Client: My target is a DUF1971 domain-containing protein from Pseudomonadota, with this sequence: MLEMRDGMQGGGIPMRGDRRPDGPVKIGAPEPYRSTPIFDETTLPAGLRREHRTKVGVWGVIRVLEGRLRYRVLDPVSETILDAEHPGIVLPDQPHLVEPIGPVRMVVEFYDQEPQLASMGDCAIHV

The starting design is a 69-residue minibinder: QQRYEADLSPRERRMYRRLMRRLERALGGSLSPELRDRAYEFFYNVLKNYTDSSAERIIRDWIRVQARQ

The two are predicted to dock like this:
């Protein structure tokens, strides 16, 4: 009787009057429910280098762990260079593709709501 | 492993089974247990999150990479 799924979310819901919005608000920043394996420039499926889209209701975050990745959205047209400090947000059903710029390591995270990305300050972790 | 397949829609399960057979054929008819587990997780991930046509292309490309090992 070992369950992998459970209600481990101990919901300490704040009831203080410090809340200002009236509508339902999720507590804490959204977290991804799944991610791809780590890809590099040789293992990245060619299908991700060509136009593709997530399903309606599925957001993505493209995270670059090493190197650089060209991220192109096809509607509306835009292009961004992603790296360890600049992830990319994928909107549901939005046509897009990626292209490595040399060696890269990357992962795609999936969300069931709009992600909230941390600022560059989090990437200033110096060791 | 069968837990992920039960969570797929009927259409997704049909795609999953067809693509898994494609992987098996590409590798000469059998899969190591490790590759089967990786394929299972990858196919599920892609089928649940990408549109059908995108998922089909992404998985076919992934299969081609595995067959080169």
């Amino acid at each position: 009787m070992l369950e992998m799924r459970d209600g481990m979310q101990g919901g300490g819901i704040p009831m203080r009057g410090d809340r200002r919005p009236d509508g339902p608000v999720k507590i804490g920043a959204p977290e991804p429910y799944r991610s791809t394996p780590i890809f590099d420039e040789t293992t990245l499926p060619a299908g991700l280098r060509r136009e593709h889209r997530t399903k309606v209701g599925v957001w993505g975050v493209i995270r670059v762990l090493e190197g650089r990745l060209r991220y192109r959205v096809l509607d509306p047209v835009s292009e961004t260079i992603l790296d360890a400090e600049h992830p990319g947000i994928v909107l549901p059903d939005q046509p897009h593709l990626v292209e490595p710029i040399g060696p890269v390591r990357m992962v795609v995270e999936f969300y069931d709501q709009e992600p909230q990305l941390a600022s560059m300050g989090d990437c200033a972790i110096h060791v | 492993q069968q837990r992920y397949e039960a969570d797929l829609s009927p259409r997704e399960r049909r795609m999953y089974r067809r693509l898994m057979r494609r992987l098996e054929r590409a590798l000469g008819g059998s899969l190591s247990p490790e590759l089967r587990d990786r394929a299972y997780e990858f196919f599920y991930n892609v089928l649940k999150n990408y549109t059908d046509s995108s998922a089909e292309r992404i998985i076919r490309d992934w299969i081609r990479v595995q067959a080169r090992q």

How does it sit on the target?

Consultant: All structures here are predicted, and each binding outcome comes from scoring their interfaces, not from measurement. The binder mainly uses helix 3, helix 4 and the loop between them. In that loop, Y50 rests against target L48, H52, T54 and F110. Binder L47, N49 and T51 hydrogen-bond through their backbones to target K55 or R53, and binder S54 bonds to the backbone of target R53. Around them, binder F42 meets target F39 and P45, helix 4 runs along target A46 to L48, and binder E12 forms a salt bridge with target K55.

Client: What do the binder mutations F42Y, I58S and W62L do in the first step?

Consultant: They are predicted to weaken binding, so the starting design remains the running best. In helix 3, Y42 keeps target P45 but loses F39. In helix 4, I58 lies against target G47 and L48, whereas serine only grazes G47, and L62 gives up a faint contact with target P45. Binder D61 also loses its hydrogen bond to target G47. Reduced nonpolar contact is a likely cause, though no single mutation can be blamed.

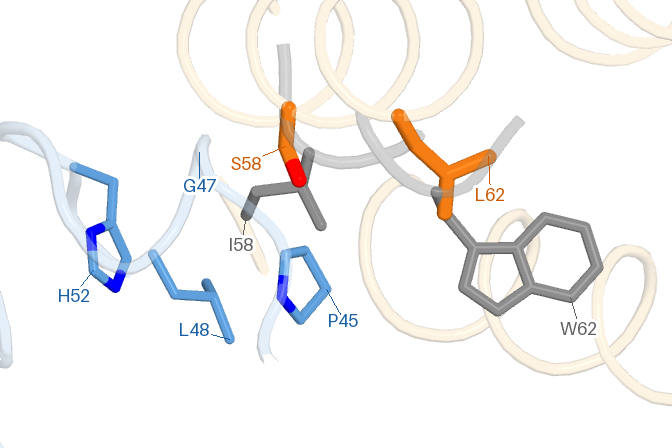
Binder mutations I58S and W62L are shown near target P45, G47, L48 and H52, with old side chains gray, new ones orange and target residues blue. These views use one predicted model apiece and draw its polar contacts as dashes; the discussion ignores those that don't recur across predictions.

Client: What about E34R with T51D?

Consultant: The pair scores level with the running best and is not kept. Binder position 34, in helix 3, makes no lasting target contact with either charge. In the loop, D51 retains threonine's backbone hydrogen bond and packing with target R53. The binder shifts and its Y4 meets target M8, without a computed benefit.

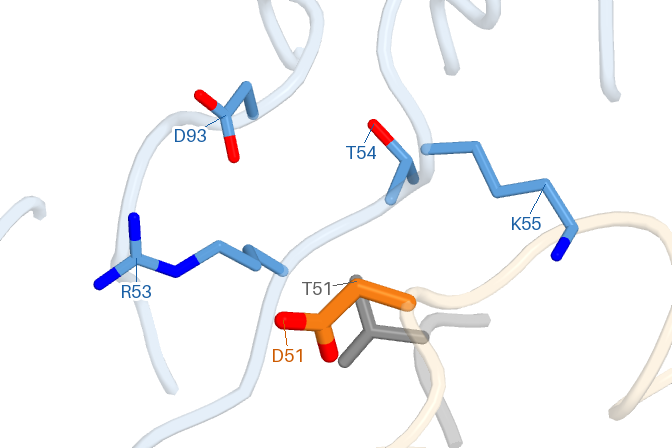
Binder T51D is shown with target R53, T54, K55 and D93.

Client: How do E12D, K48A and S54L fare?

Consultant: They are predicted to impair binding severely and are dropped. In the running best, binder E12 pairs with target K55, binder K48 brushes that same lysine, and S54 in helix 4 sits against target H52 while bonding to the R53 backbone. The mutant cannot be placed reliably, so its contacts are unknown. Leucine may crowd the serine's site, but this step cannot separate the mutations.

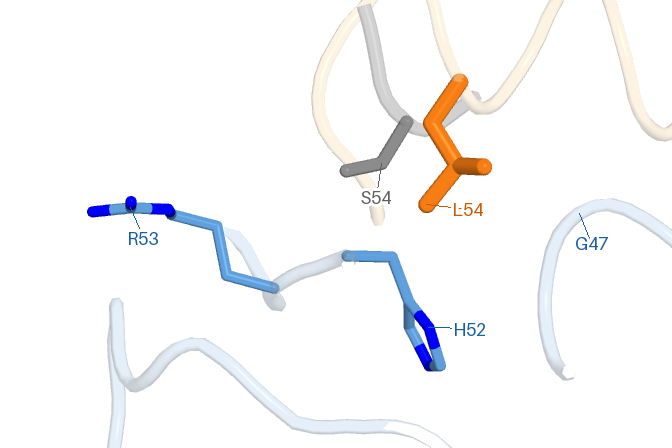
Binder S54L appears beside target G47, H52 and R53.

Client: And Y4L together with S54M?

Consultant: That design scores far below the running best, which stands. Binder Y4, in helix 1, only skims target R34, while S54 has close contacts with target H52 and R53. Again no dependable binding arrangement emerges. Suspicion falls on position 54, since both this step and the previous one replace its small hydroxyl side chain with a larger, nonpolar one.

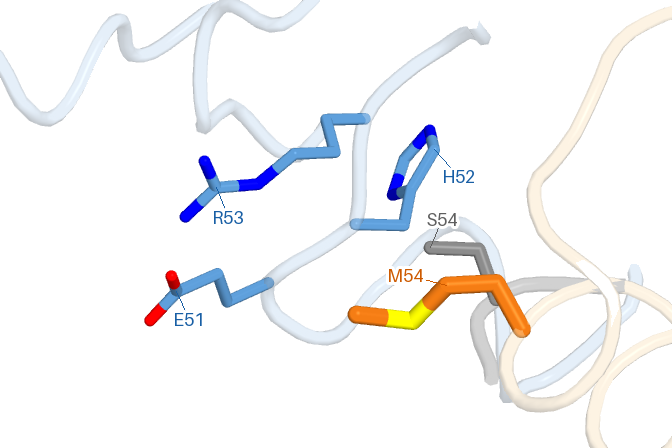
Binder S54M is drawn with target E51, H52 and R53.

Client: What does Y44F do alone?

Consultant: Predicted binding is essentially unchanged, and Y44 stays. Either ring at this helix 3 position lies against target R34. Aromatic rings commonly pack well against arginine, and the tyrosine hydroxyl appears to add little here.

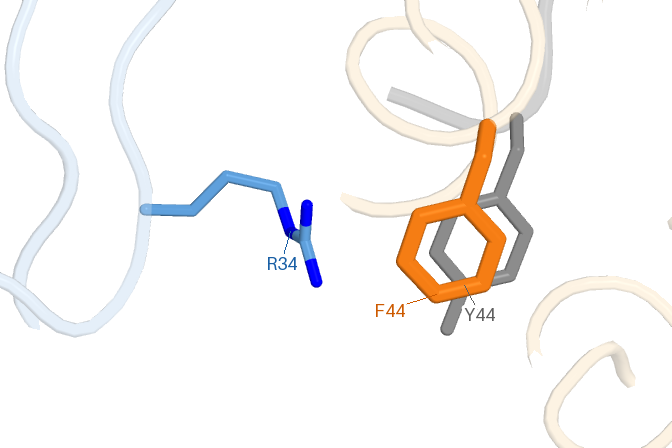
Binder Y44F is shown next to target R34.

Client: How does the step with F42M, Y50T and I58W turn out?

Consultant: It is far inferior by the score and is discarded. All the original side chains provide packing: F42 against target F39 and P45, Y50 against target L48, H52, T54 and F110, and I58 against target G47 and L48. The mutant has no trustworthy placement. Removing two rings while enlarging position 58 plausibly spoils the fit, but the share of each is unknown.

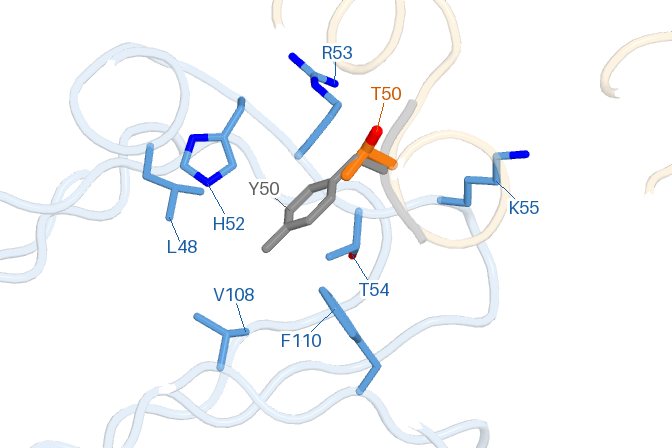
Binder Y50T is shown among target L48, H52, R53, T54, K55, V108 and F110.

Client: What happens with T51D by itself?

Consultant: It scores about the same as the running best and is not adopted. Both residues lean on target R53 and share a backbone-to-backbone hydrogen bond with it. That bond needs no particular side chain, which may explain the tolerance. A negative charge beside the arginine brings no evident reward.

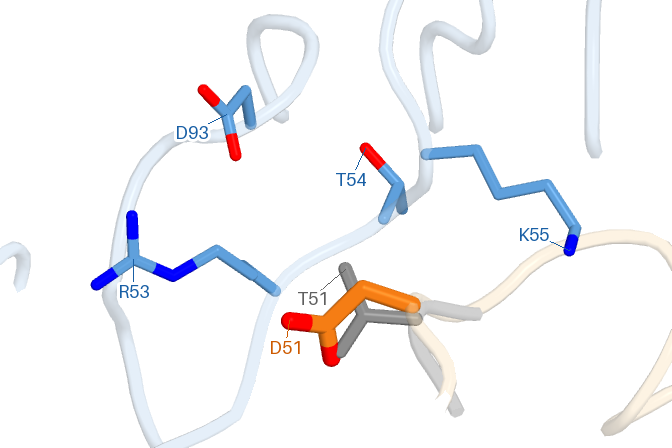
Target R53, T54, K55 and D93 are drawn around binder T51D.

Client: And P33R?

Consultant: The score hardly moves, so P33 remains. Neither proline nor arginine at this helix 3 position holds a contact with the target, so even a sharp change in chemistry seems to go unnoticed.

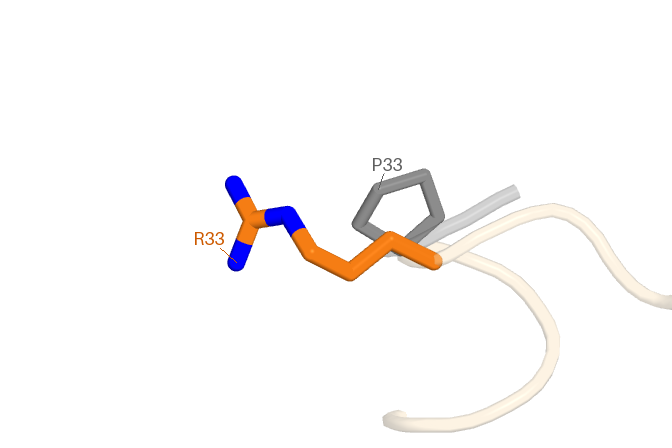
Binder P33R is shown with no target residue near enough to draw.

Client: What does E12D do on its own?

Consultant: It leaves predicted binding about where it is, and E12 is retained. Aspartate is shorter than glutamate, yet still reaches from helix 2 to form the salt bridge with target K55. This mutation alone therefore seems unlikely to explain the large loss when it accompanies K48A and S54L.

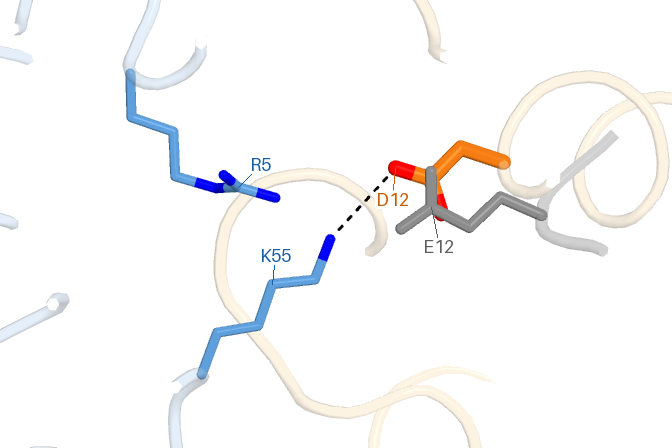
Binder E12D appears with target R5 and K55.

Client: How does Y50S compare?

Consultant: It is predicted to weaken binding, so tyrosine stays. The ring spans target L48, H52, T54 and F110, whereas serine makes only glancing contact with target R53, T54 and K55. The hydrogen bond from binder D61 to target G47 also disappears. As a lone mutation, this is direct evidence that position 50 matters, probably because a large side chain is needed to cover that partly nonpolar patch.

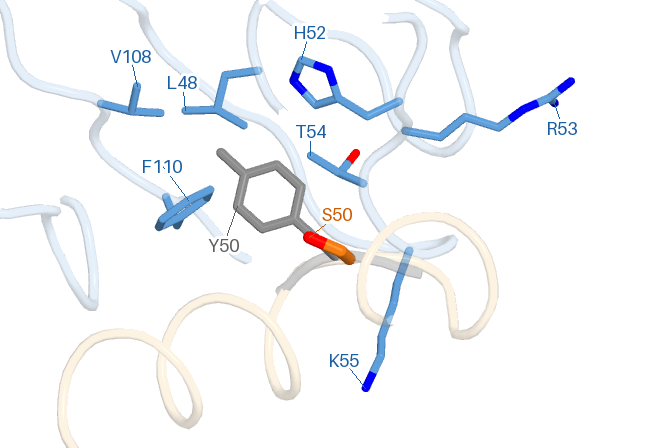
Binder Y50S is drawn among target L48, H52, R53, T54, K55, V108 and F110.

Client: What is the result for S54W?

Consultant: It scores far below the running best and is rejected. Serine fits against target H52 and bonds to the R53 backbone, but with tryptophan the binder finds no convincing position. Leucine, methionine and tryptophan at position 54 all accompany large losses, and here the mutation stands alone. I infer that this part of helix 4 lies too close to the target to accept bulk.

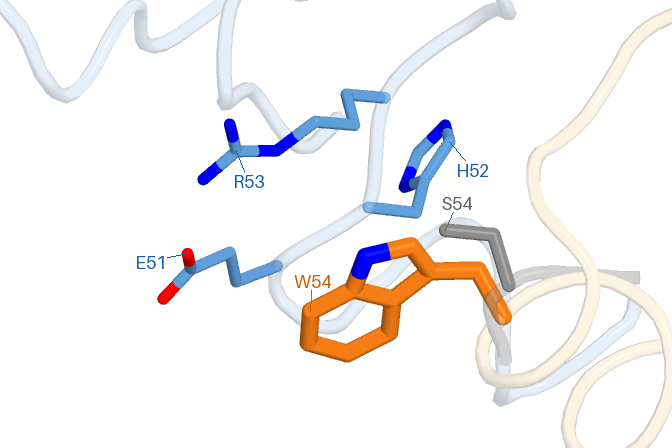
Binder S54W is shown beside target E51, H52 and R53.

Client: What about E41K, Y50M and D61P?

Consultant: Together they are predicted to improve binding, and this design becomes the running best. Binder position 41, in helix 3, has no stable target contact before or after. M50 keeps target H52, T54 and F110 but loses L48, so a long nonpolar chain can apparently cover much of the ring's patch. In helix 4, P61 gives up aspartate's packing on target A46 and its bond to the G47 backbone. Binder K48 gains a backbone hydrogen bond to target K55. These mixed changes do not readily explain the gain, and no one mutation can take the credit.

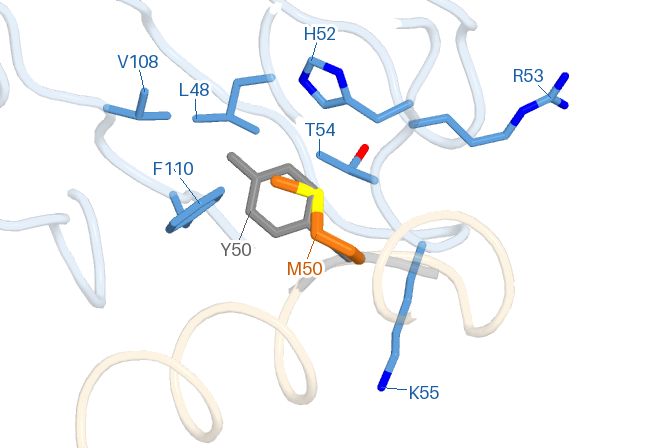
Binder Y50M appears among target L48, H52, R53, T54, K55, V108 and F110.

Client: On that design, what do Y40V, R57K and I58W do?

Consultant: They are predicted to weaken binding greatly and are not carried forward. Beforehand, binder Y40 has no regular target contact, R57 bonds to the backbone of target E51, and I58 nestles against target G47, L48 and H52. Afterwards the complex is too uncertain to read. I58W now features in two large losses, suggesting that tryptophan is too bulky there, although neither step isolates it.

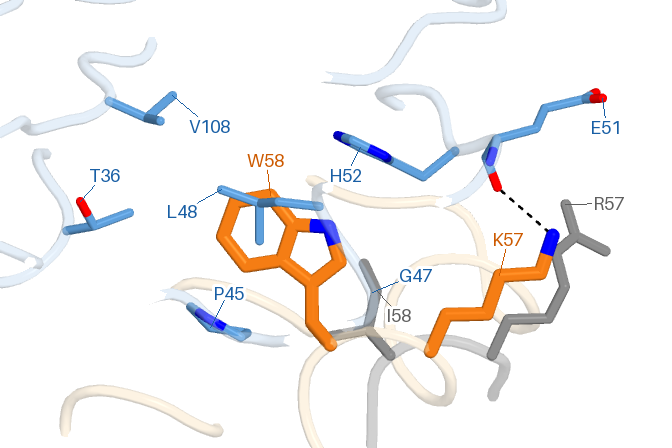
Binder I58W and R57K are shown with target residues including G47, L48, E51 and H52.

Client: And D7Q?

Consultant: It roughly ties with the running best, so D7 stays. The binder settles somewhat differently, but neither residue at this helix 1 position engages the target consistently, which fits the neutral result.

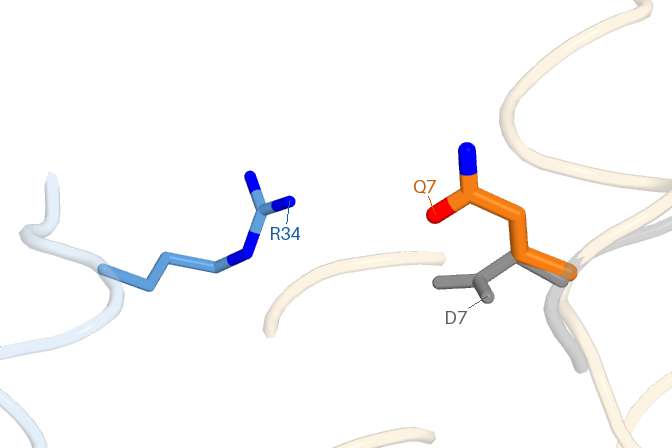
Binder D7Q is drawn with target R34.

Client: How do N45T and M50Y fare?

Consultant: The pair is superior by the score, and both enter the running best. In helix 3, N45 by now rests on target R34; threonine keeps that contact and adds target F110, perhaps helped by its methyl group. The restored Y50 holds target H52, T54 and F110 and adds R53. Binder N49 also regains its packing against target Y33 and V58. Fuller coverage around target F110 may explain the gain, but it belongs to the pair.

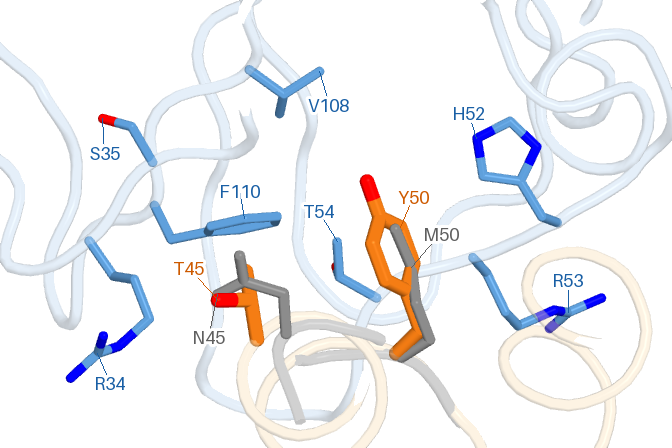
Binder M50Y and N45T appear with target residues including R34, H52, R53, T54 and F110.

Client: What comes of Y50V with T51Y?

Consultant: They are predicted to impair binding sharply, leaving the running best unchanged. Binder Y50 covers target H52, R53, T54 and F110, and binder T51 pairs with the R53 backbone; the mutant yields no reliable complex to compare. Valine's short reach would fit the losses with serine and threonine at position 50, though a bulky ring at position 51 could also disturb the loop.

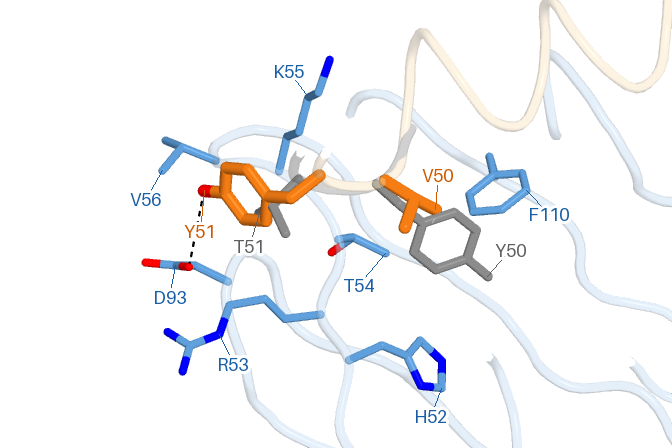
Binder T51Y and Y50V are drawn with target residues including H52, R53, T54, K55 and F110.

Client: What does P61S do?

Consultant: It is predicted to strengthen binding and joins the running best. Proline only brushes target A46. Serine sits against target P45 and A46 and hydrogen-bonds to the backbones of A46 and G47. Further along helix 4, binder W62 now meets target P45, and binder V65 meets target T43. A small hydroxyl side chain suits exposed backbone, and removing proline may also let the helix settle closer.

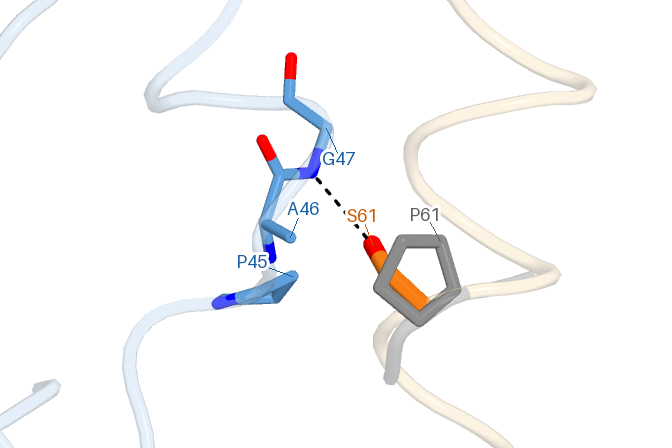
Binder P61S is shown with target P45, A46 and G47, the old binder overlaid on the new pose.

Client: And A6R with T51D?

Consultant: The score is much the same, and neither is kept. In helix 1, A6 has no persistent target contact, and arginine merely grazes target L2. D51 again preserves the backbone bond and packing with target R53, consistent with its earlier neutral results.

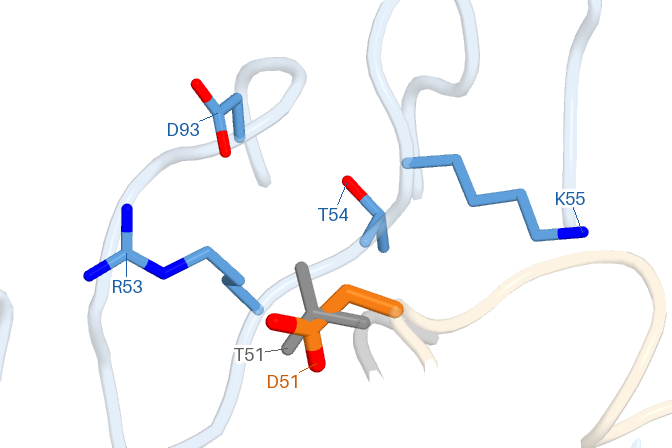
Binder T51D appears near target R53, T54, K55 and D93.

Client: How about E12I, K48A and S61P?

Consultant: That combination scores below the running best and is set aside. Binder I12 cannot form the salt bridge and only skims target K55, while position 48 touches that lysine lightly either way. P61 loses serine's contacts with target P45, A46 and G47, the binder shifts, and its W62 and V65 come off target P45 and T43. Undoing the serine's gain probably contributes, but the cost of losing the salt bridge cannot be separated out.

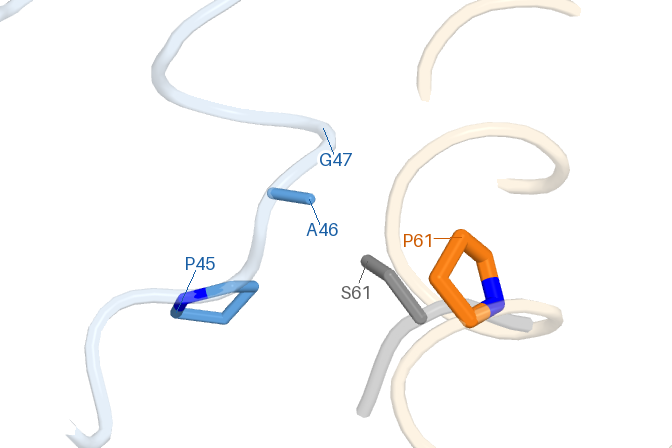
Binder S61P is drawn beside target P45, A46 and G47.

Client: Which design is best overall?

Consultant: The one carrying E41K, N45T and D61S relative to the start, with tyrosine back at position 50. It scores far above the starting design, and its interface is predicted with confidence. Its sequence is: QQRYEADLSPRERRMYRRLMRRLERALGGSLSPELRDRAYKFFYTVLKNYTDSSAERIIRSWIRVQARQ

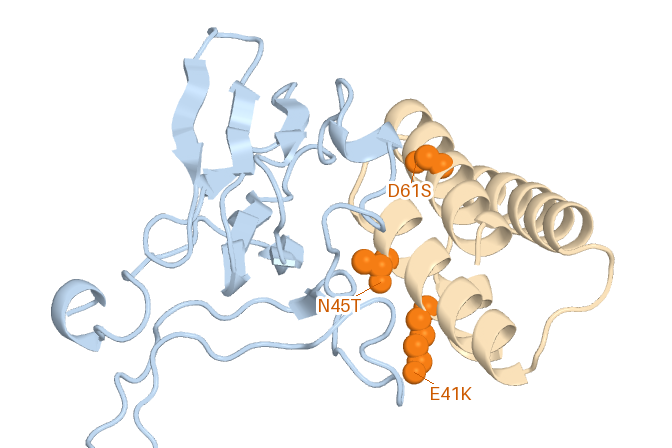
The whole final complex is shown with the target pale blue, the binder pale orange and side chains that differ from the start as orange spheres.

Client: So what does this target want from a binder?

Consultant: The predictions favor a loop and adjoining helix end that hydrogen-bond to target R53 and K55, with binder N49 reaching target Y33, V58 and F110. They favor a large side chain at binder position 50 to cover target H52, T54 and F110: tyrosine is in the best design, and methionine appears workable. Helix 4 does best with serines at positions 54 and 61, small enough to approach the target backbone and able to bond to it. Binder F42, T45, I58 and W62 supply surrounding packing, though the evidence for each comes from combined mutations.

Either acid at binder position 12 pairs with target K55, tyrosine or phenylalanine serves at 44, and threonine or aspartate serves at 51. The mutations at binder positions 6, 7, 33 and 34, which have little target contact, offer no computed gain. The predictions argue against bulk at 54, short side chains at 50, proline in place of serine at 61 and, less certainly, either serine or tryptophan at 58.